Designing a minibinder for an Arthrobacter helix-turn-helix protein

The starting design is an 88-residue helical minibinder that rests against a helix-turn-helix domain-containing protein from Arthrobacter. All structures and binding effects described here are inferred by computation, not observed in experiments.

Target sequence: MPLANVPTPYLTIAEVAEGLRVSKMTVYRLVRTHALASMRFGKSYRISEQAVEDYLGRTSVSAEPCAASSLDFPTDF

Starting binder sequence: SFMVKKAIRIAEKNAKRFAKEIGDKEDGEFALGMTVNGIEDAAAKTDSEKDFVRELVSFADEMAKEMPEYAKFARNYKKDVKKKFGFN

The binder mainly uses its second and third helices. On helix 2, F30 lies against the target's Y28, V31, R32 and Y45, M34 touches target Y28, and N37 hydrogen-bonds to that same tyrosine. Binder F59, E62, M63, E66 and M67, from helix 3 and the following loop, surround target M25. Around these contacts, the binder's E12, D27, E29, D41 and E66 form salt bridges with the target's K43, R32, R40, K24 and R29, respectively.

Each variant is made from the template, meaning the best design so far, and is compared with it. Edits always refer to binder residues.

The first variant combines G33->D and G38->A in helix 2, and my read is a probable gain in affinity. G33 only grazes the target's K43, S44 and Y45, whereas D33 lies against R40 and Y45 and forms a salt bridge with R40. A38 brushes target Y28, where the glycine had no consistent contact. The binder gives up the E12 and E29 salt bridges and the contact of F30 with target V31, and its K45 comes near the like-charged target K24. The new charge pair may outweigh these costs, and replacing glycines may steady the helix, but the two edits cannot be credited separately. Both enter the template.

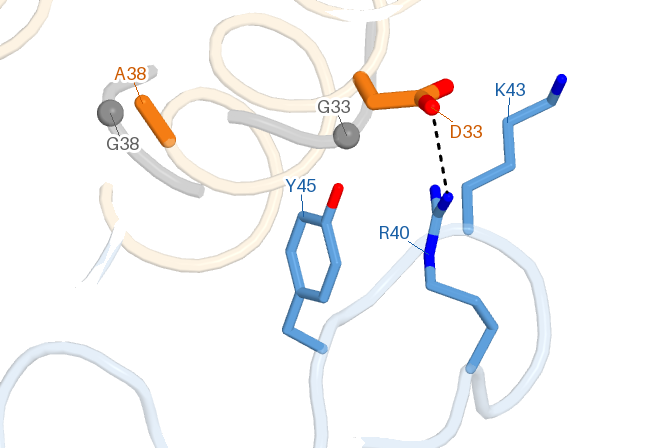
Binder edits G33->D and G38->A near target R40, K43 and Y45, with old side chains gray, new ones orange and target residues blue. In every panel, a dashed line is a polar contact in that particular model; some don't hold up in repeat predictions, and the text doesn't count them.

Adding I8->Y to the binder should make binding tighter. On helix 1, the isoleucine makes no lasting contact with the target, while the tyrosine just reaches target K43. An aromatic ring can lie along the hydrocarbon part of a lysine, which may be the benefit, although the contact is light. Y8 is carried forward.

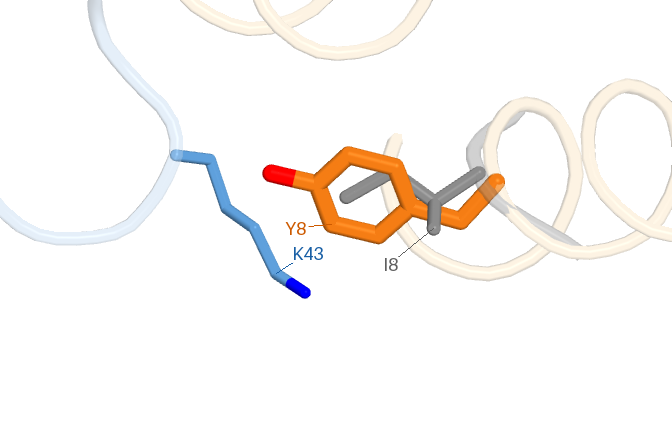
Binder edit I8->Y beside target K43.

For the N37->Y variant, predicted binding deteriorates sharply. In the template, this helix 2 asparagine hydrogen-bonds to target Y28 and to the backbone of target Y45, and also rests against Y45. With tyrosine there, the binder cannot be placed reliably on the target. A small amide can donate and accept hydrogen bonds in a tight space, and a bulky ring probably cannot reproduce that arrangement. N37 stays.

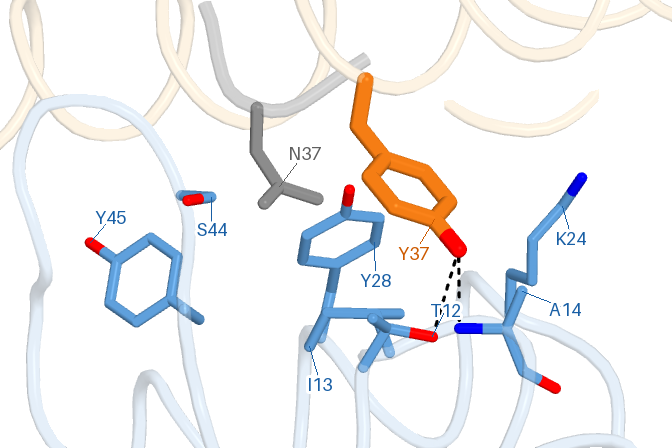
Binder edit N37->Y among target residues including I13, K24, Y28, S44 and Y45.

The predicted effect of E26->Q together with D33->N is strongly unfavorable. Both edits turn a helix 2 acid into its neutral amide. In the template, E26 leans on target R32 and forms a salt bridge with it, while Q26 keeps no regular contact. N33 still touches target Y45 and hydrogen-bonds to R40 and Y45, but the salt bridge is gone. Since the shapes hardly change, the result suggests that charge matters at one or both sites. The template keeps both acids.

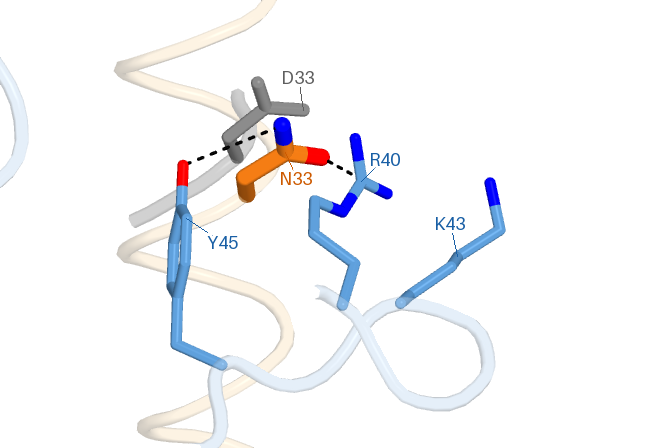
Binder edit D33->N with target R40, K43 and Y45.

My read on P68->W with F87->Y is that affinity probably rises. Position 68, in the loop after helix 3, only skims target R29 as either proline or tryptophan. Position 87, near the binder's C-terminus, has no persistent target contact before or after. The contacts do not explain the gain, and either edit could be responsible. Both join the template.

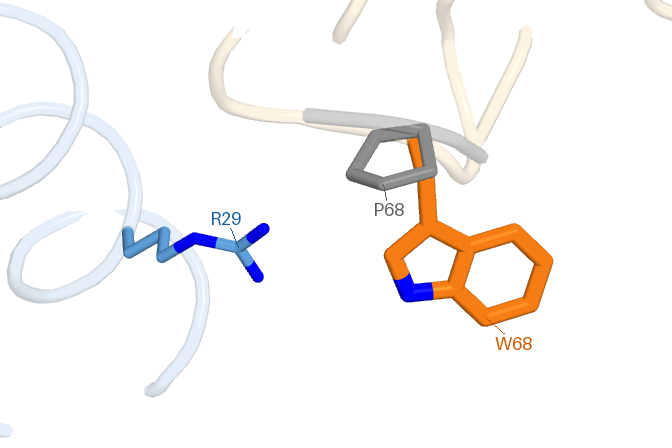
Binder edit P68->W near target R29.

Introducing E40->R should make binding much weaker. The helix 2 glutamate lies against target K43, and the arginine variant has no dependable bound position. The edit reverses a charge beside a lysine, on a face that also carries target R40, so repulsion is a reasonable inference. E40 is retained.

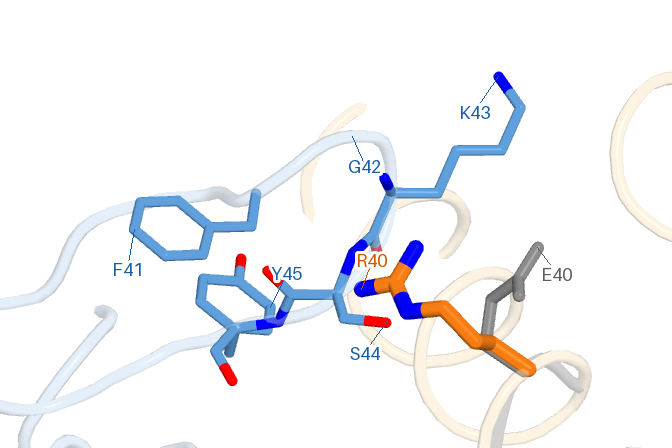
Binder edit E40->R, overlaid on the template's pose, with target F41, G42, K43, S44 and Y45.

With E62->M, binding probably deteriorates a great deal. This helix 3 glutamate does two jobs in the template, forming a salt bridge with target K24 and resting against target M25. Methionine might seem a natural neighbor for another methionine, yet no convincing complex emerges. It can offer nonpolar contact but cannot pair with the lysine, which may be the important difference. The edit is dropped.

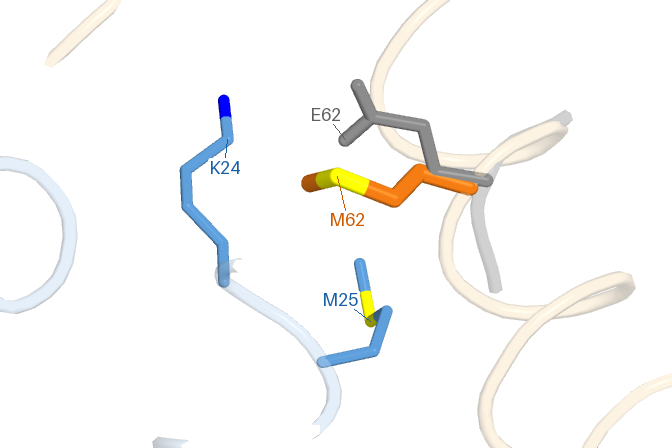
Binder edit E62->M, overlaid on the template's pose, beside target K24 and M25.

For Y8->W with A38->G, the expected effect on binding is very unfavorable. Y8 sits against target K43 in this template, and the larger tryptophan fails to hold that contact. Position 38 grazes target Y28 with or without its methyl group. Elsewhere, binder N37 loses its hydrogen bond to the target Y45 backbone, and binder E62 loses its salt bridge with target K24. A poorly fitting ring, a more flexible helix 2, or both could be responsible. Y8 and A38 remain.

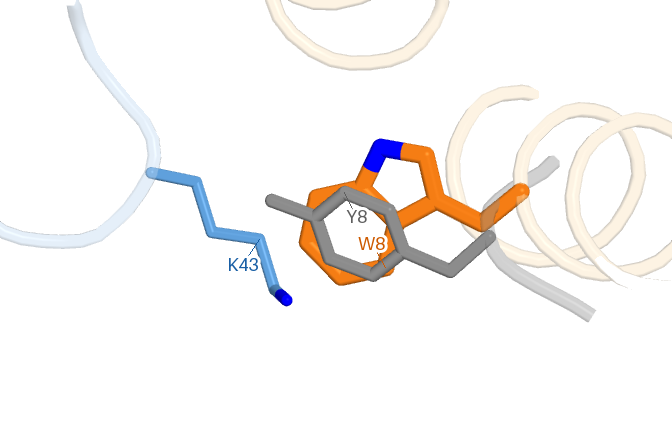
Binder edit Y8->W near target K43.

I read E69->F with Y70->S as a probable large loss in affinity. In the loop after helix 3, E69 forms a salt bridge with target R29, and Y70 lightly touches target R32. The variant's placement is too uncertain to assign new contacts. Removing an acid from beside an arginine is a plausible cost, but shrinking the tyrosine may also matter. Neither edit is kept.

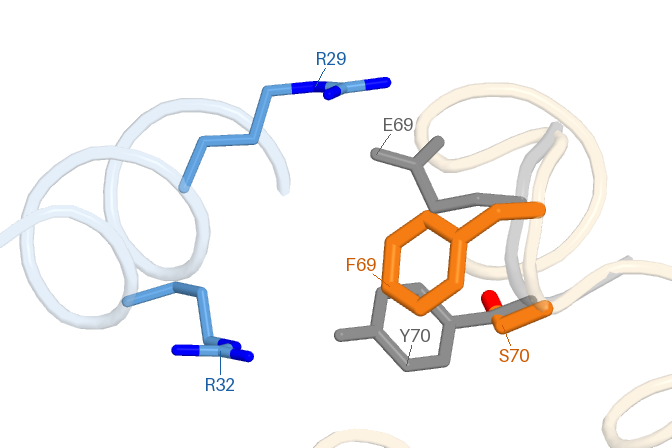
Binder edits E69->F and Y70->S, overlaid on the template's pose, with target R29 and R32.

Making N37->D and E40->K together should weaken binding. D37 keeps a hydrogen bond to target Y28 and gains a salt bridge with target K24, but lacks the asparagine's contacts with target Y45. Unlike an amide, a carboxylate cannot donate a hydrogen bond. K40 loses the glutamate's contact with target K43, consistent with the repulsion proposed for arginine.

The binder also shifts. Its E29 pairs with target R40 and its F30 meets target V31 and Y45, while Y8 leaves target K43 and E26 leaves target R32. New salt bridges evidently need not make up for what is displaced, and the template is unchanged.

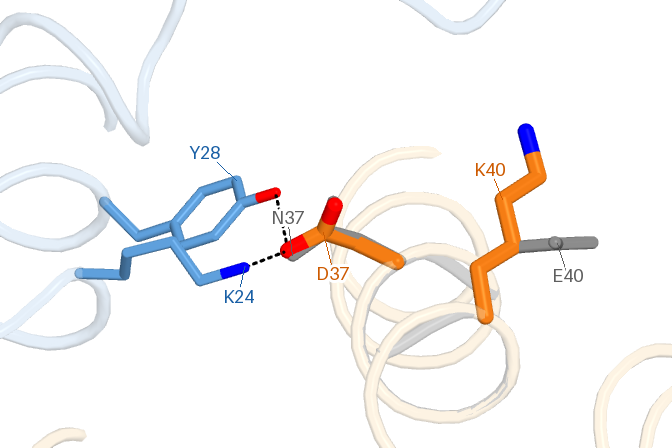
Binder edits N37->D and E40->K, with the template overlaid on the variant's pose, near target K24 and Y28.

For the W68->Q variant, modelled binding falls off steeply. The tryptophan makes only glancing contact with target R29, yet with glutamine the binder finds no well-defined position. So small a contact does not account for the result. Both proline and tryptophan allow a bound model, so this position may help shape the loop, though that is conjecture. W68 stays.

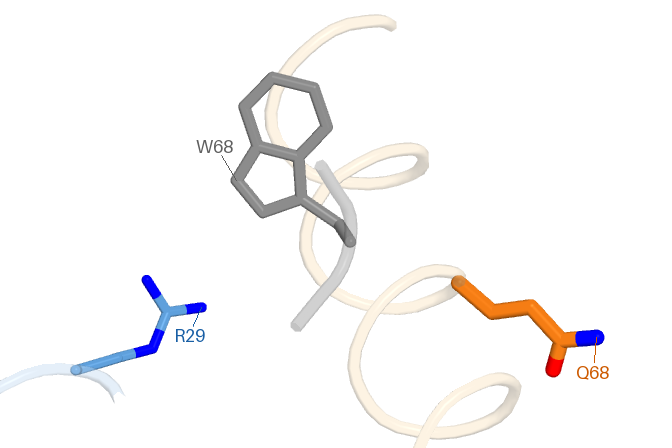
Binder edit W68->Q, overlaid on the template's pose, near target R29.

The computed effect of N37->S with M63->A is heavily unfavorable. N37 ordinarily links target Y28 and Y45, and M63 on helix 3 presses against target M25. With both shortened, there is no trustworthy model of the complex. Serine may be too short to span the two hydrogen-bond partners, and alanine may leave a gap beside the methionine, but their shares of the loss are unknown. Both edits are discarded.

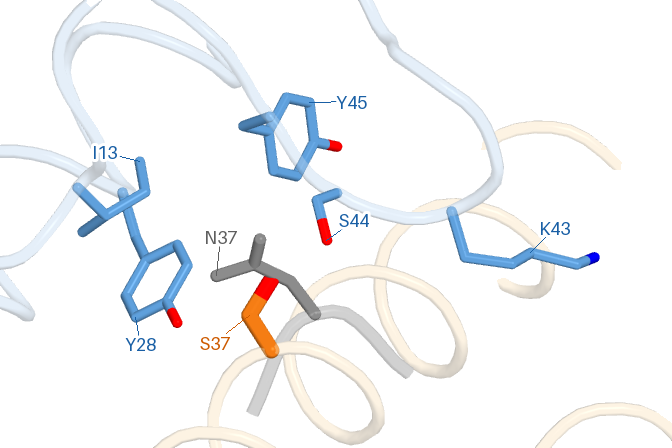
Binder edit N37->S with target I13, Y28, K43, S44 and Y45.

My read on E66->R is that affinity probably drops. At the end of helix 3, E66 hydrogen-bonds to target S23, touches target M25 and makes a backbone hydrogen bond with target R29. Arginine keeps the S23 and M25 contacts and adds a hydrogen bond to target T26 and a salt bridge with target D76, but the R29 bond disappears.

The binder moves here too, gaining the E29 salt bridge with target R40 and F30 contacts with target V31 and Y45, while Y8 and E26 lose their partners. The long, positive side chain may be accommodated only at the expense of the wider fit. E66 is retained.

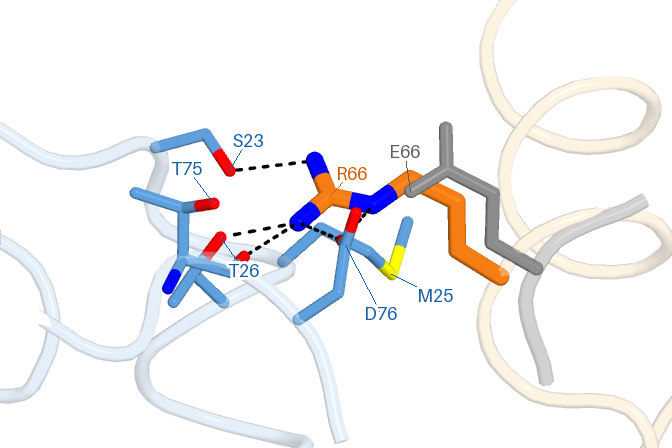
Binder edit E66->R, with the template overlaid on the variant's pose, among target S23, M25, T26, T75 and D76.

Adding E62->V and Y70->S should leave binding far weaker. The edits remove the acid that pairs with target K24 and lies on M25, along with the ring that brushes target R32, and the resulting complex is poorly defined. Valine, like methionine before it, cannot supply the charge at position 62. Y70->S has appeared only alongside other edits, so its own effect remains unresolved. The template stays as it is.

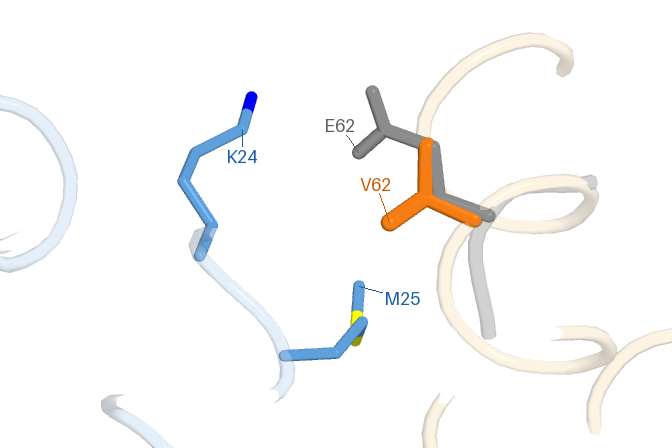
Binder edit E62->V, overlaid on the template's pose, beside target K24 and M25.

For the V36->A variant, binding to the target probably improves. This helix 2 position touches target K43 as either valine or alanine, so the contacts offer no clear explanation. Alanine favors helices more than the beta-branched valine does, and it may leave the lysine more room. A36 enters the template.

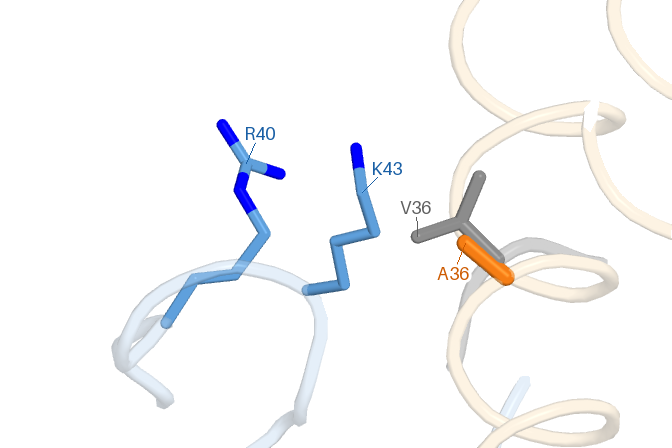
Binder edit V36->A with target R40 and K43.

The predicted effect of M34->K with M63->V is markedly unfavorable. M34 on helix 2 lies against target Y28 and makes a backbone hydrogen bond with it, while M63 contacts target M25. The variant yields no reliable bound arrangement. Lysine brings positive charge to a nonpolar contact on an already basic face, and valine has less reach than methionine, so either could be at fault. Both methionines stay.

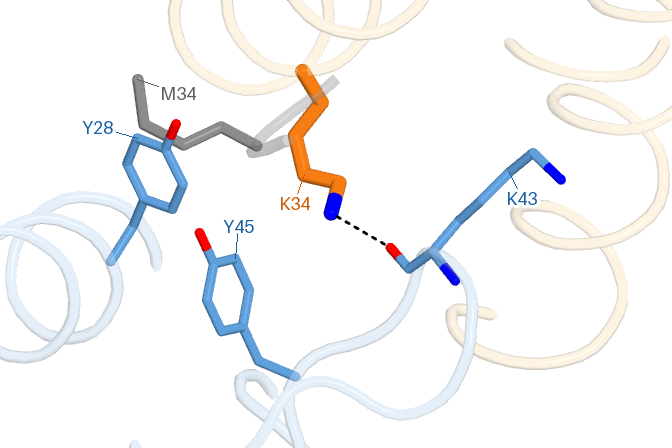
Binder edit M34->K with target Y28, K43 and Y45.

The best design overall is the V36->A variant, which carries I8->Y, G33->D, V36->A, G38->A, P68->W and F87->Y. Its modelled interface is well defined, and it is predicted to bind far better than the starting design.

Final binder sequence: SFMVKKAYRIAEKNAKRFAKEIGDKEDGEFALDMTANAIEDAAAKTDSEKDFVRELVSFADEMAKEMWEYAKFARNYKKDVKKKFGYN

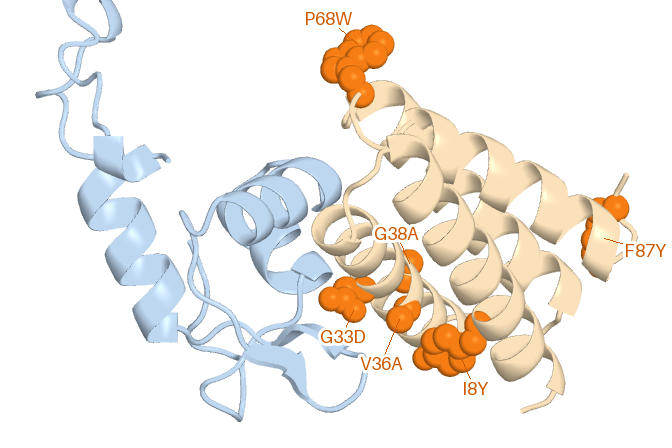
The final complex, with the target pale blue, the binder pale orange and side chains that differ from the start as orange spheres.

For this target, the predictions favor a nonpolar center bordered by acids. Binder F30 and M34 cover target Y28, while F59, M63 and M67 gather around target M25. Position 37 does best as asparagine, whose amide links target Y28 to the Y45 backbone. At the border, the models pair D33 with target R40, E26 and D27 with target R32, and E69 with target R29. They also prefer glutamate at binder positions 40, 62 and 66. Beside target K43 they favor tyrosine at position 8 and a small alanine at 36. W68 is worth keeping despite its slight contact, as are A38, Y70 and Y87, though these three are never tested alone.

The predictions argue against positive charge at binder positions 40 and 66, a bulky ring at 37, and nonpolar replacements for E62. With less certainty, because those edits come in pairs, they also discourage neutralizing the acids that face target arginines and replacing the methionines at 34 and 63.